Binder changes against a bacterial Aha1-like protein

The binder covers a surface where proline-rich loops and a strand present a phenylalanine and a tryptophan beside a helical stretch bearing charged residues. The target is a bacterial Activator of Hsp90 ATPase homologue 1/2-like C-terminal domain-containing protein.

Target sequence: MTMPITSVTKDPEKLSLTVVADFPVSQERLWAAWEDPRQLERFWGPPFAPATFTHHDFRTGGRAEYFLTGPNGEKWPNSWKFAAVNPIDFFEAEDGDGDDMPTSMTFTFETTATGSRMIHVTRFSSVEAMEKTIPGMEEGFRAAMPQLDALLEA

Starting minibinder, 82 residues: SIEENVAELVKGFDDPKLAVAVGTGVLFIAKRGIEAGKSREDALKEIVEFAKKSGANDKNLKATSKAFELIFDEMLAQYLAQ

This is the structural model for those sequences.
């Protein structure tokens, strides 16, 4: 399993985390994995707690609702509110669980010479929120991106 | 098995966000450590530091360390068998 992530950058001055990942597929094919909830749930979540998307209204003003299924069968609900969706190019989401998470997330997609690139930016309310959240979020991306790469190879 | 040890570890966490963070960290820190040729002791220091930063208390850290040792050894055995 290869590691698609090419950089992870913390910026305490901008209160942001940036994750960049490259894939050997077209930008359109990469976008489709986020647009289709049956594809999204194959990679969005750690292997011990897979995601199930129950709602995925992938448009500006829409919402996604999903849960992770824990090892005892318990459901851990999560949601996103889509602040912006520009098909193929980017989407912006807010965590739908209230104030205990980052203020925004963006996913930007680009064509590269060898395929495509995903650029994720998370913004935080404070340096304290960054320090608390980034370690888990970084490892979450390190788990998810190889699963996405495997999905795209199918 | 690796899956059983991760499952048992995360069952003991009250906070789902902590459970996801630490369970994920255990898997990928062990994998990275093995691929880089780290000793179990050095990889263990990394997961303990990661778990502390993620908000783990002393009880969580003890459980994480115990599970990590088992997971690391099993992954290493699988890695060497390829």
């Amino acid at each position: 399993m290869t590691m698609p992530i090419t950089s992870v950058t913390k910026d305490p001055e901008k209160l942001s985390l940036t994750v960049v990942a490259d894939f050997p597929v077209s930008q359109e094919r990469l976008w489709a994995a986020w647009e289709d909830p049956r594809q999204l749930e194959r990679f969005w979540g750690p292997p011990f707690a897979p995601a199930t998307f129950t709602h995925h209204d992938f448009r500006t003003g829409g919402r996604a609702e999903y849960f992770l299924t824990g090892p005892n069968g318990e459901k851990w609900p999560n949601s996103w509110k889509f602040a912006a969706v520009n098909p193929i190019d980017f989407f912006e989401a807010e965590d739908g669980d209230g104030d205990d998470m980052p203020t925004s997330m963006t996913f930007t997609f680009e064509t590269t010479a060898t395929g495509s690139r995903m650029i994720h930016v998370t913004r935080f309310s404070s340096v304290e929120a960054m320090e608390k959240t980034i370690p888990g979020m970084e490892e979450g991306f390190r788990a998810a991106m190889p699963q996405l790469d495997a999905l795209l190879e199918a | 098995s690796i899956e059983e040890n991760v499952a048992e570890l995360v069952k003991g966490f009250d906070d789902p966000k902590l459970a996801v963070a630490v369970g994920t960290g255990v898997l990928f820190i062990a994998k990275r450590g093995i691929e880089a040729g780290k000793s179990r002791e050095d990889a263990l220091k990394e997961i303990v530091e990661f778990a502390k930063k993620s908000g783990a208390n002393d009880k969580n850290l003890k459980a994480t360390s115990k599970a990590f040792e088992l997971i690391f050894d099993e992954m290493l055995a699988q890695y060497l068998a390829q």

The binder's helix 1 lies against target F48, P71 and N72. Helix 2 runs from target W76 past F48 to E139 and R142, and helix 3 rests near target P135. Structures and effects on binding all come from a model's predictions, and none is measured. Each candidate makes changes to the template, the best binder so far.

Candidate 1. P16->F with V20->F reduces predicted binding. In the template, both helix 2 residues lie against target W76, and V20 also meets target P46. The candidate cannot be placed reliably, so crowding by the new rings is only a possible explanation. The starting design remains the template.

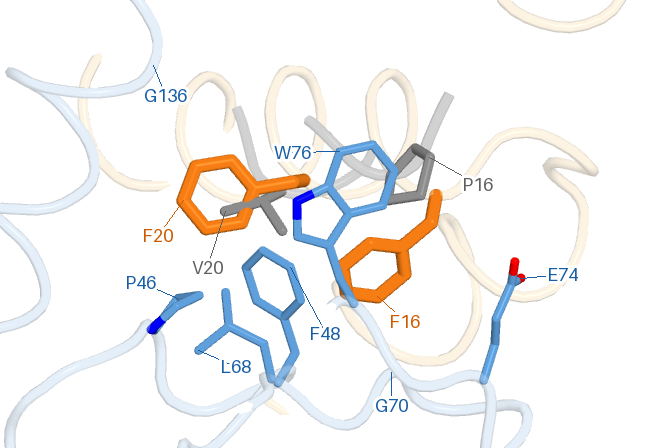
P16->F and V20->F near target P46, F48 and W76, with old side chains gray, new ones orange and target residues blue. Dashes in these pictures mark polar contacts in a single prediction; a bond that most other predictions lack is treated as absent in the text.

Candidate 2. P16->W with G23->V greatly improves predicted binding. On helix 2, W16 keeps the contact with target W76, while V23 packs against target F48, which glycine only grazed. Helix 1 also adjusts: A7 gains a backbone hydrogen bond to target N72, V10 trades target F48 for W76, and K11 loses its packing against target P71 and N72. Filling a gap beside F48 plausibly helps, though neither change is tested alone. Both enter the template.

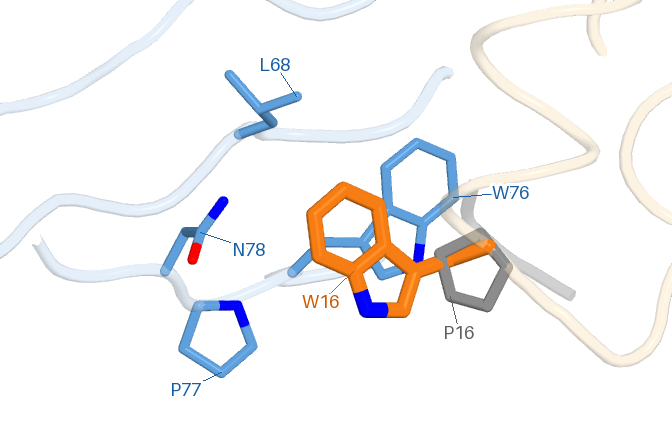
P16->W beside target L68, W76, P77 and N78.

Candidate 3. With A7->I, predicted binding is greatly reduced. This helix 1 position still touches target P71 but loses its backbone hydrogen bond to target N72. The branched side chain may hold the helix too far from the loop.

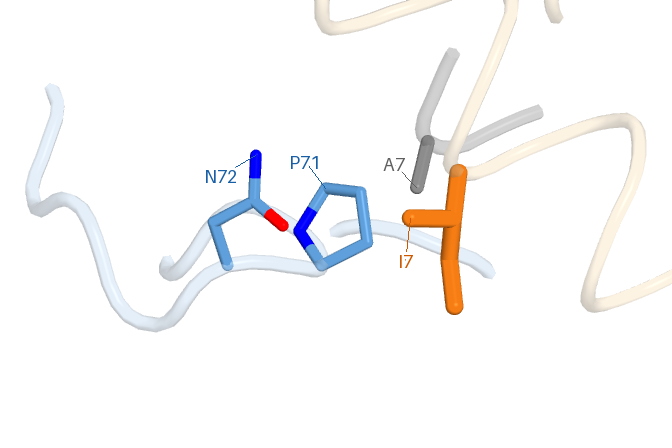
A7->I beside target P71 and N72.

Candidate 4. V10->Q and K53->F together reduce predicted binding sharply. In the template, V10 on helix 1 sits against target P71 and W76, while K53 on helix 3 only brushes target E131, K132 and P135. No dependable arrangement emerges for the candidate. A polar amide may suit the rings around position 10 poorly, but either change could be responsible.

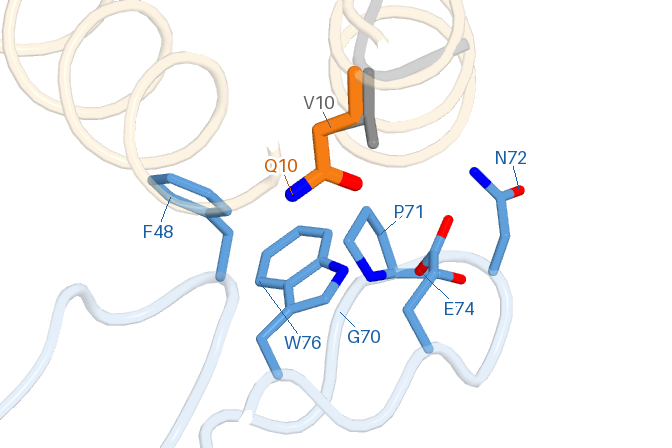
V10->Q laid onto the template's pose, near target P71, N72 and W76.

Candidate 5. V23->N with F28->K gives a large reduction in predicted binding. These helix 2 positions normally cover target F48 (V23) and target E139 and R142 (F28). The new contacts are uncertain, but the loss of nonpolar surface probably outweighs any attraction between lysine and target E139.

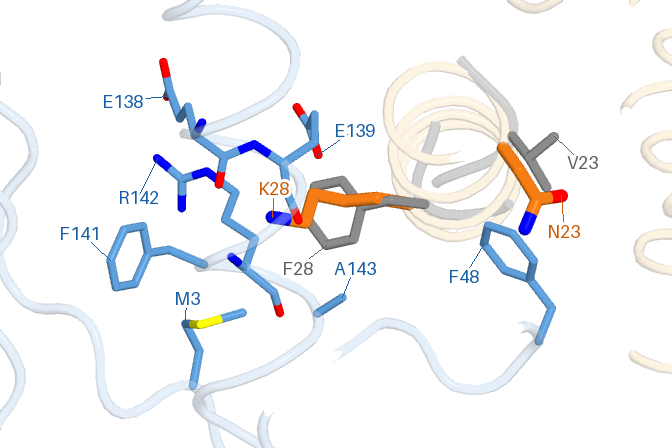
V23->N and F28->K laid onto the template's pose, near target F48, E139 and R142.

Candidate 6. After V6->S and F50->I, predicted binding is much reduced. The template's V6 touches target F48, and its F50 spans target P135, G136 and E139. The model finds no convincing fit for this pair. Serine would offer the F48 ring less nonpolar contact, which may account for part of the loss.

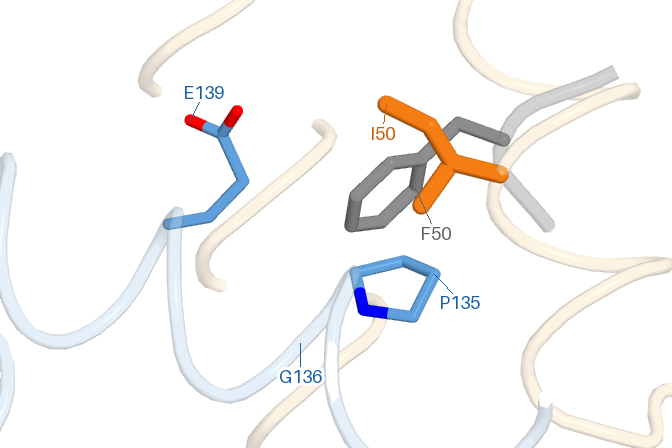
F50->I beside target P135, G136 and E139.

Candidate 7. K11->R leaves predicted binding essentially unchanged. Lysine on helix 1 hardly reaches target N72, whereas arginine packs against it and forms a hydrogen bond. Meanwhile, binder F28 loses target R142. The new bond may gain little over bonding to water, and the template keeps lysine.

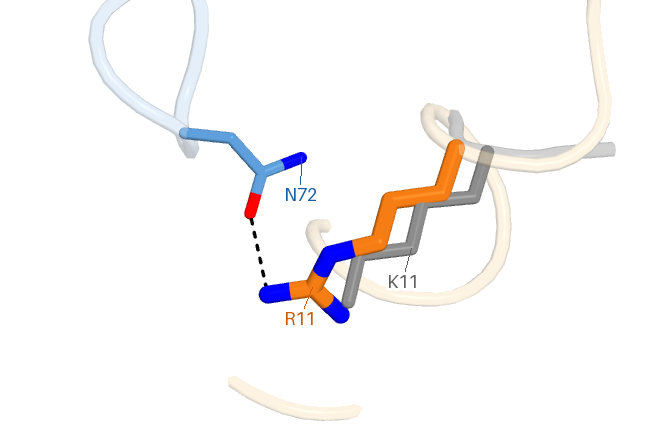
K11->R beside target N72.

Candidate 8. Combining L27->R and F50->Y greatly reduces predicted binding. In the template, L27 on helix 2 leans on target F48, and F50 covers the target helix around G136. The candidate's placement is unresolved. A charge beside F48 is a plausible cost, although the added hydroxyl at position 50 may also matter.

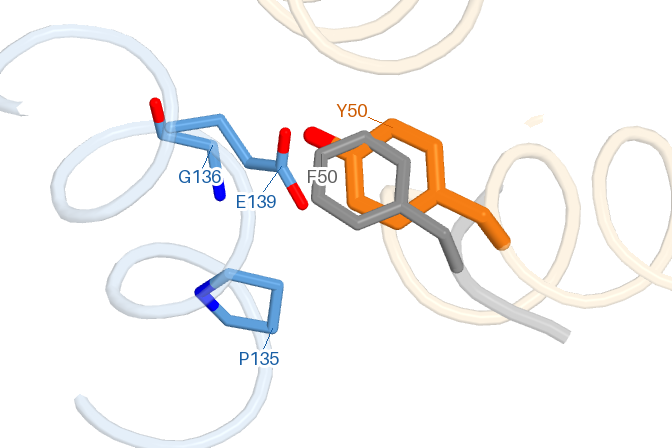
F50->Y beside target P135, G136 and E139.

Candidate 9. A7->T reduces predicted binding. Threonine only skims target P71 and N72, losing alanine's packing and backbone hydrogen bond, while binder F28 shifts from target R142 to P47. Taken with isoleucine, this suggests that position 7 has little room for a branched side chain, polar or not.

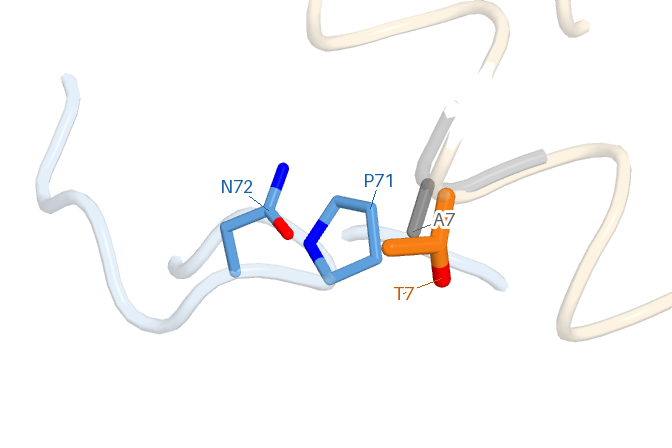
A7->T beside target P71 and N72.

Candidate 10. With V10->P and K17->E, predicted binding is strongly reduced. The template's V10 contacts target P71 and W76, while K17 on helix 2 scarcely meets target N78. There is no trustworthy pose to compare. Proline could disrupt helix 1, and glutamate could be repelled by nearby target aspartates.

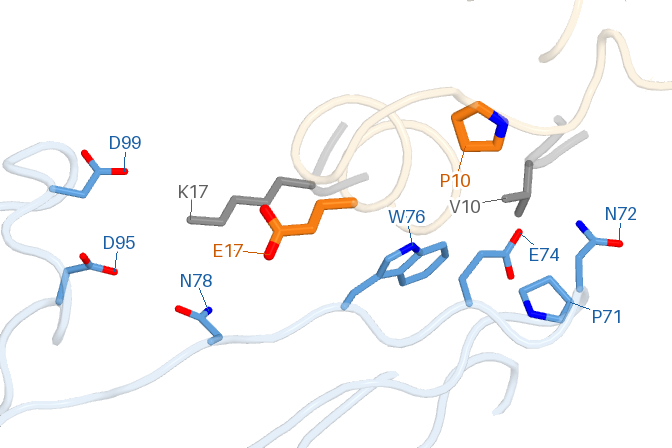
V10->P and K17->E laid onto the template's pose, near target P71, W76, N78, D95 and D99.

Candidate 11. F50->L with N60->Q improves predicted binding. Leucine keeps target P135 but gives up G136 and E139, and position 60 on helix 4 has no lasting target contact before or after. Elsewhere, binder W16 adds target L68 and N78, binder K11 packs against target N72, and binder F28 loses target R142. The smaller leucine may let the binder settle toward the strands, but an indirect effect of Q60 cannot be excluded. Both changes are carried forward.

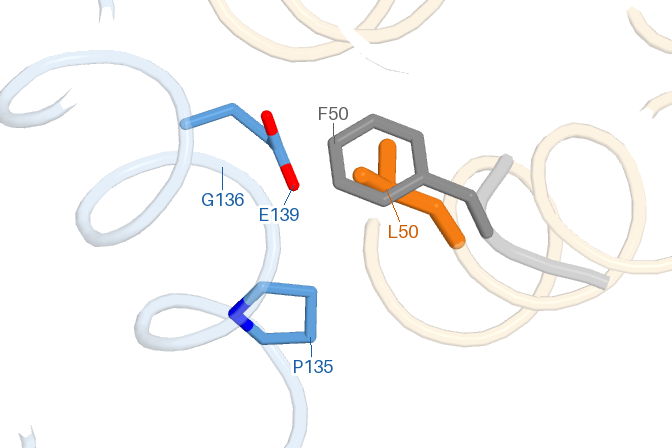
F50->L beside target P135, G136 and E139.

Candidate 12. V6->L plus V10->L reduces predicted binding by a wide margin. Position 6 loses target F48, position 10 keeps target P71 but loses W76, and binder K11 no longer packs against target N72. Since the chemistry stays nonpolar, shape is the likely cause, with longer side chains seating helix 1 less well.

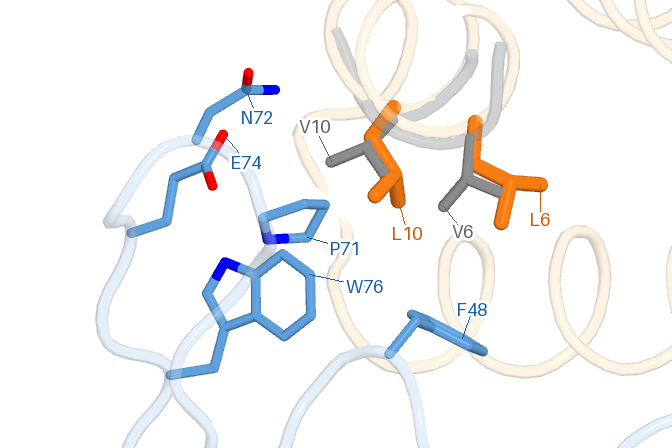
V6->L and V10->L near target F48, P71, N72 and W76.

Candidate 13. With L27->Y and I29->K, predicted binding is reduced. On helix 2, K29 turns a marginal contact with target E139 into packing and a salt bridge. Binder T24 gains target F48, and binder E46 no longer sits near the like charge of E139. However, Y27 loses leucine's contact with F48 and finds no steady replacement, which may outweigh those gains.

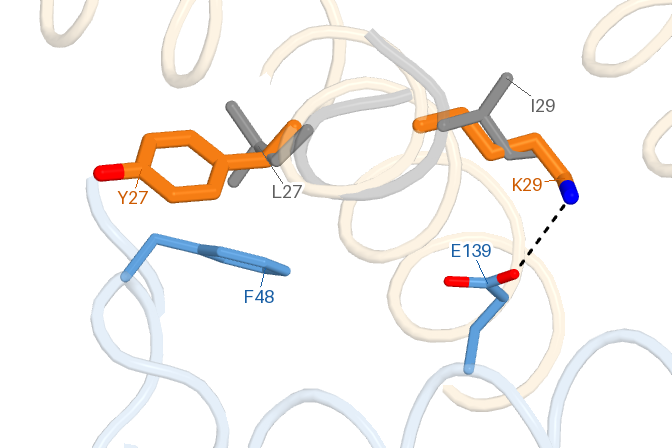
L27->Y and I29->K near target F48 and E139.

Candidate 14. W16->V with S54->Y greatly reduces predicted binding. Valine retains target W76 but misses L68 and N78. On helix 3, where serine only grazed the target, Y54 packs against target P135 and G136 and hydrogen bonds to the P135 backbone. Binder F28 loses target P47 and A143, and binder R32 loses its salt bridge to target E139. Lost strand coverage, displacement by tyrosine, or both could explain the result.

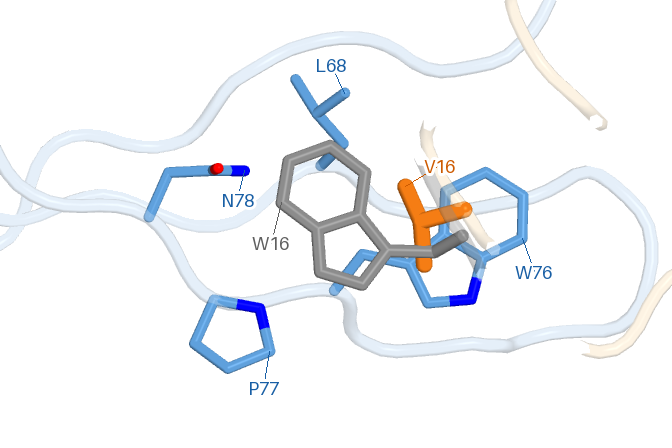
W16->V beside target L68, W76, P77 and N78.

Candidate 15. V23->W sharply reduces predicted binding. Valine fits against target F48, but with tryptophan the model cannot settle on a bound arrangement. The indole is probably too large for this space in the middle of the interface.

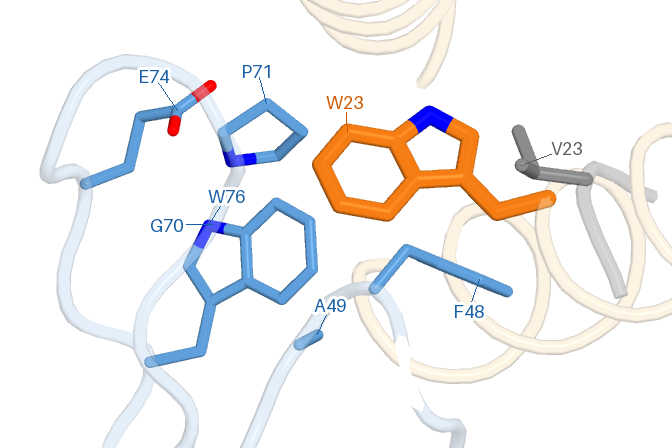
V23->W near target F48, P71 and W76.

Candidate 16. After V6->G, predicted binding is greatly reduced. The side chain that met target F48 is gone, and the binder's position becomes uncertain. Glycine may also loosen helix 1. The paired serine and leucine changes here are likewise consistent with a preference for valine's size and shape.

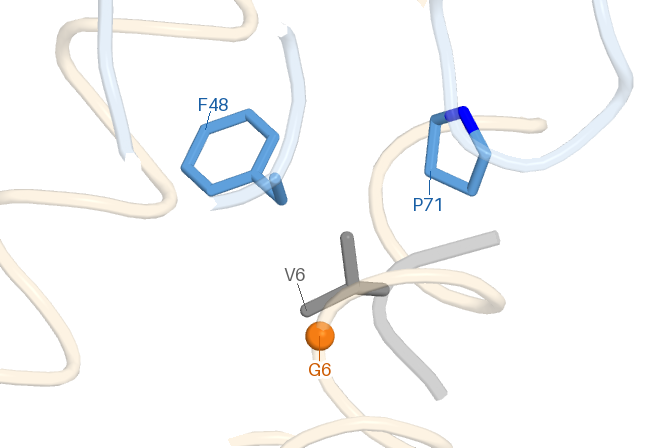
V6->G beside target F48 and P71.

Candidate 17. F28->M improves predicted binding. Phenylalanine touches target P47 and A143 in the template, whereas methionine keeps A143, leaves P47 and lies along target E139 and R142. Its flexible chain may follow the nonpolar stems of these charged residues better than a rigid ring does. The change is kept.

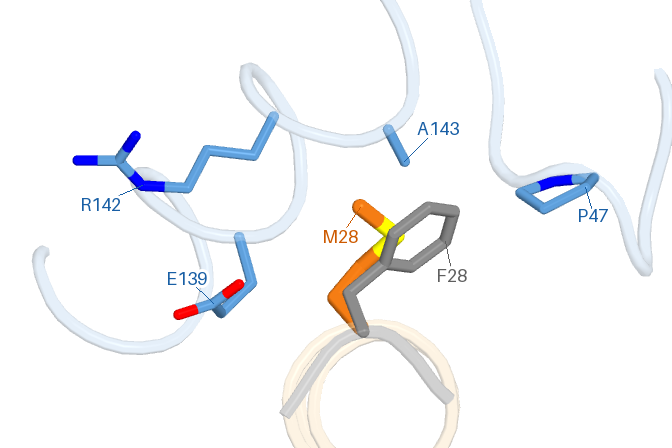
F28->M beside target P47, E139, R142 and A143.

Candidate 17 is the best design overall. It carries P16->W, G23->V, F28->M, F50->L and N60->Q, its interface is modelled with confidence, and its predicted binding is greatly improved over the start.

Final sequence: SIEENVAELVKGFDDWKLAVAVVTGVLMIAKRGIEAGKSREDALKEIVELAKKSGANDKQLKATSKAFELIFDEMLAQYLAQ

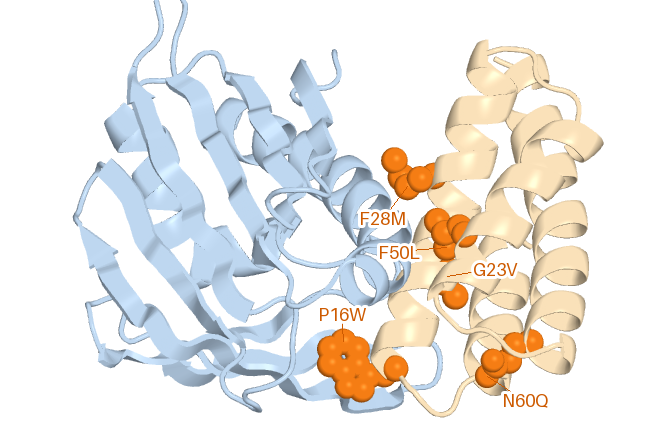
The final complex, with the target pale blue, the binder pale orange and side chains that differ from the start as orange spheres.

The predictions favor closely sized nonpolar side chains against this target. Binder V6, V23 and L27 surround target F48, while binder V10, W16 and V20 gather around target W76, with the large W16 ring also reaching target L68 and N78. Alanine at position 7 suits the close approach to target P71 and N72. Along the target's helical stretch, the favored binder has flexible methionine at 28, leucine at 50 against target P135, and R32 paired with target E139.

The predictions disfavor branching at 7, a very large ring at 23 and glycine at 6. Paired changes also argue, less directly, against polar residues facing target F48 or W76, longer side chains at 6 and 10, and a small one at 16. Extra hydrogen bonds or salt bridges at the edge bring no net predicted gain in the candidates that give up packing elsewhere.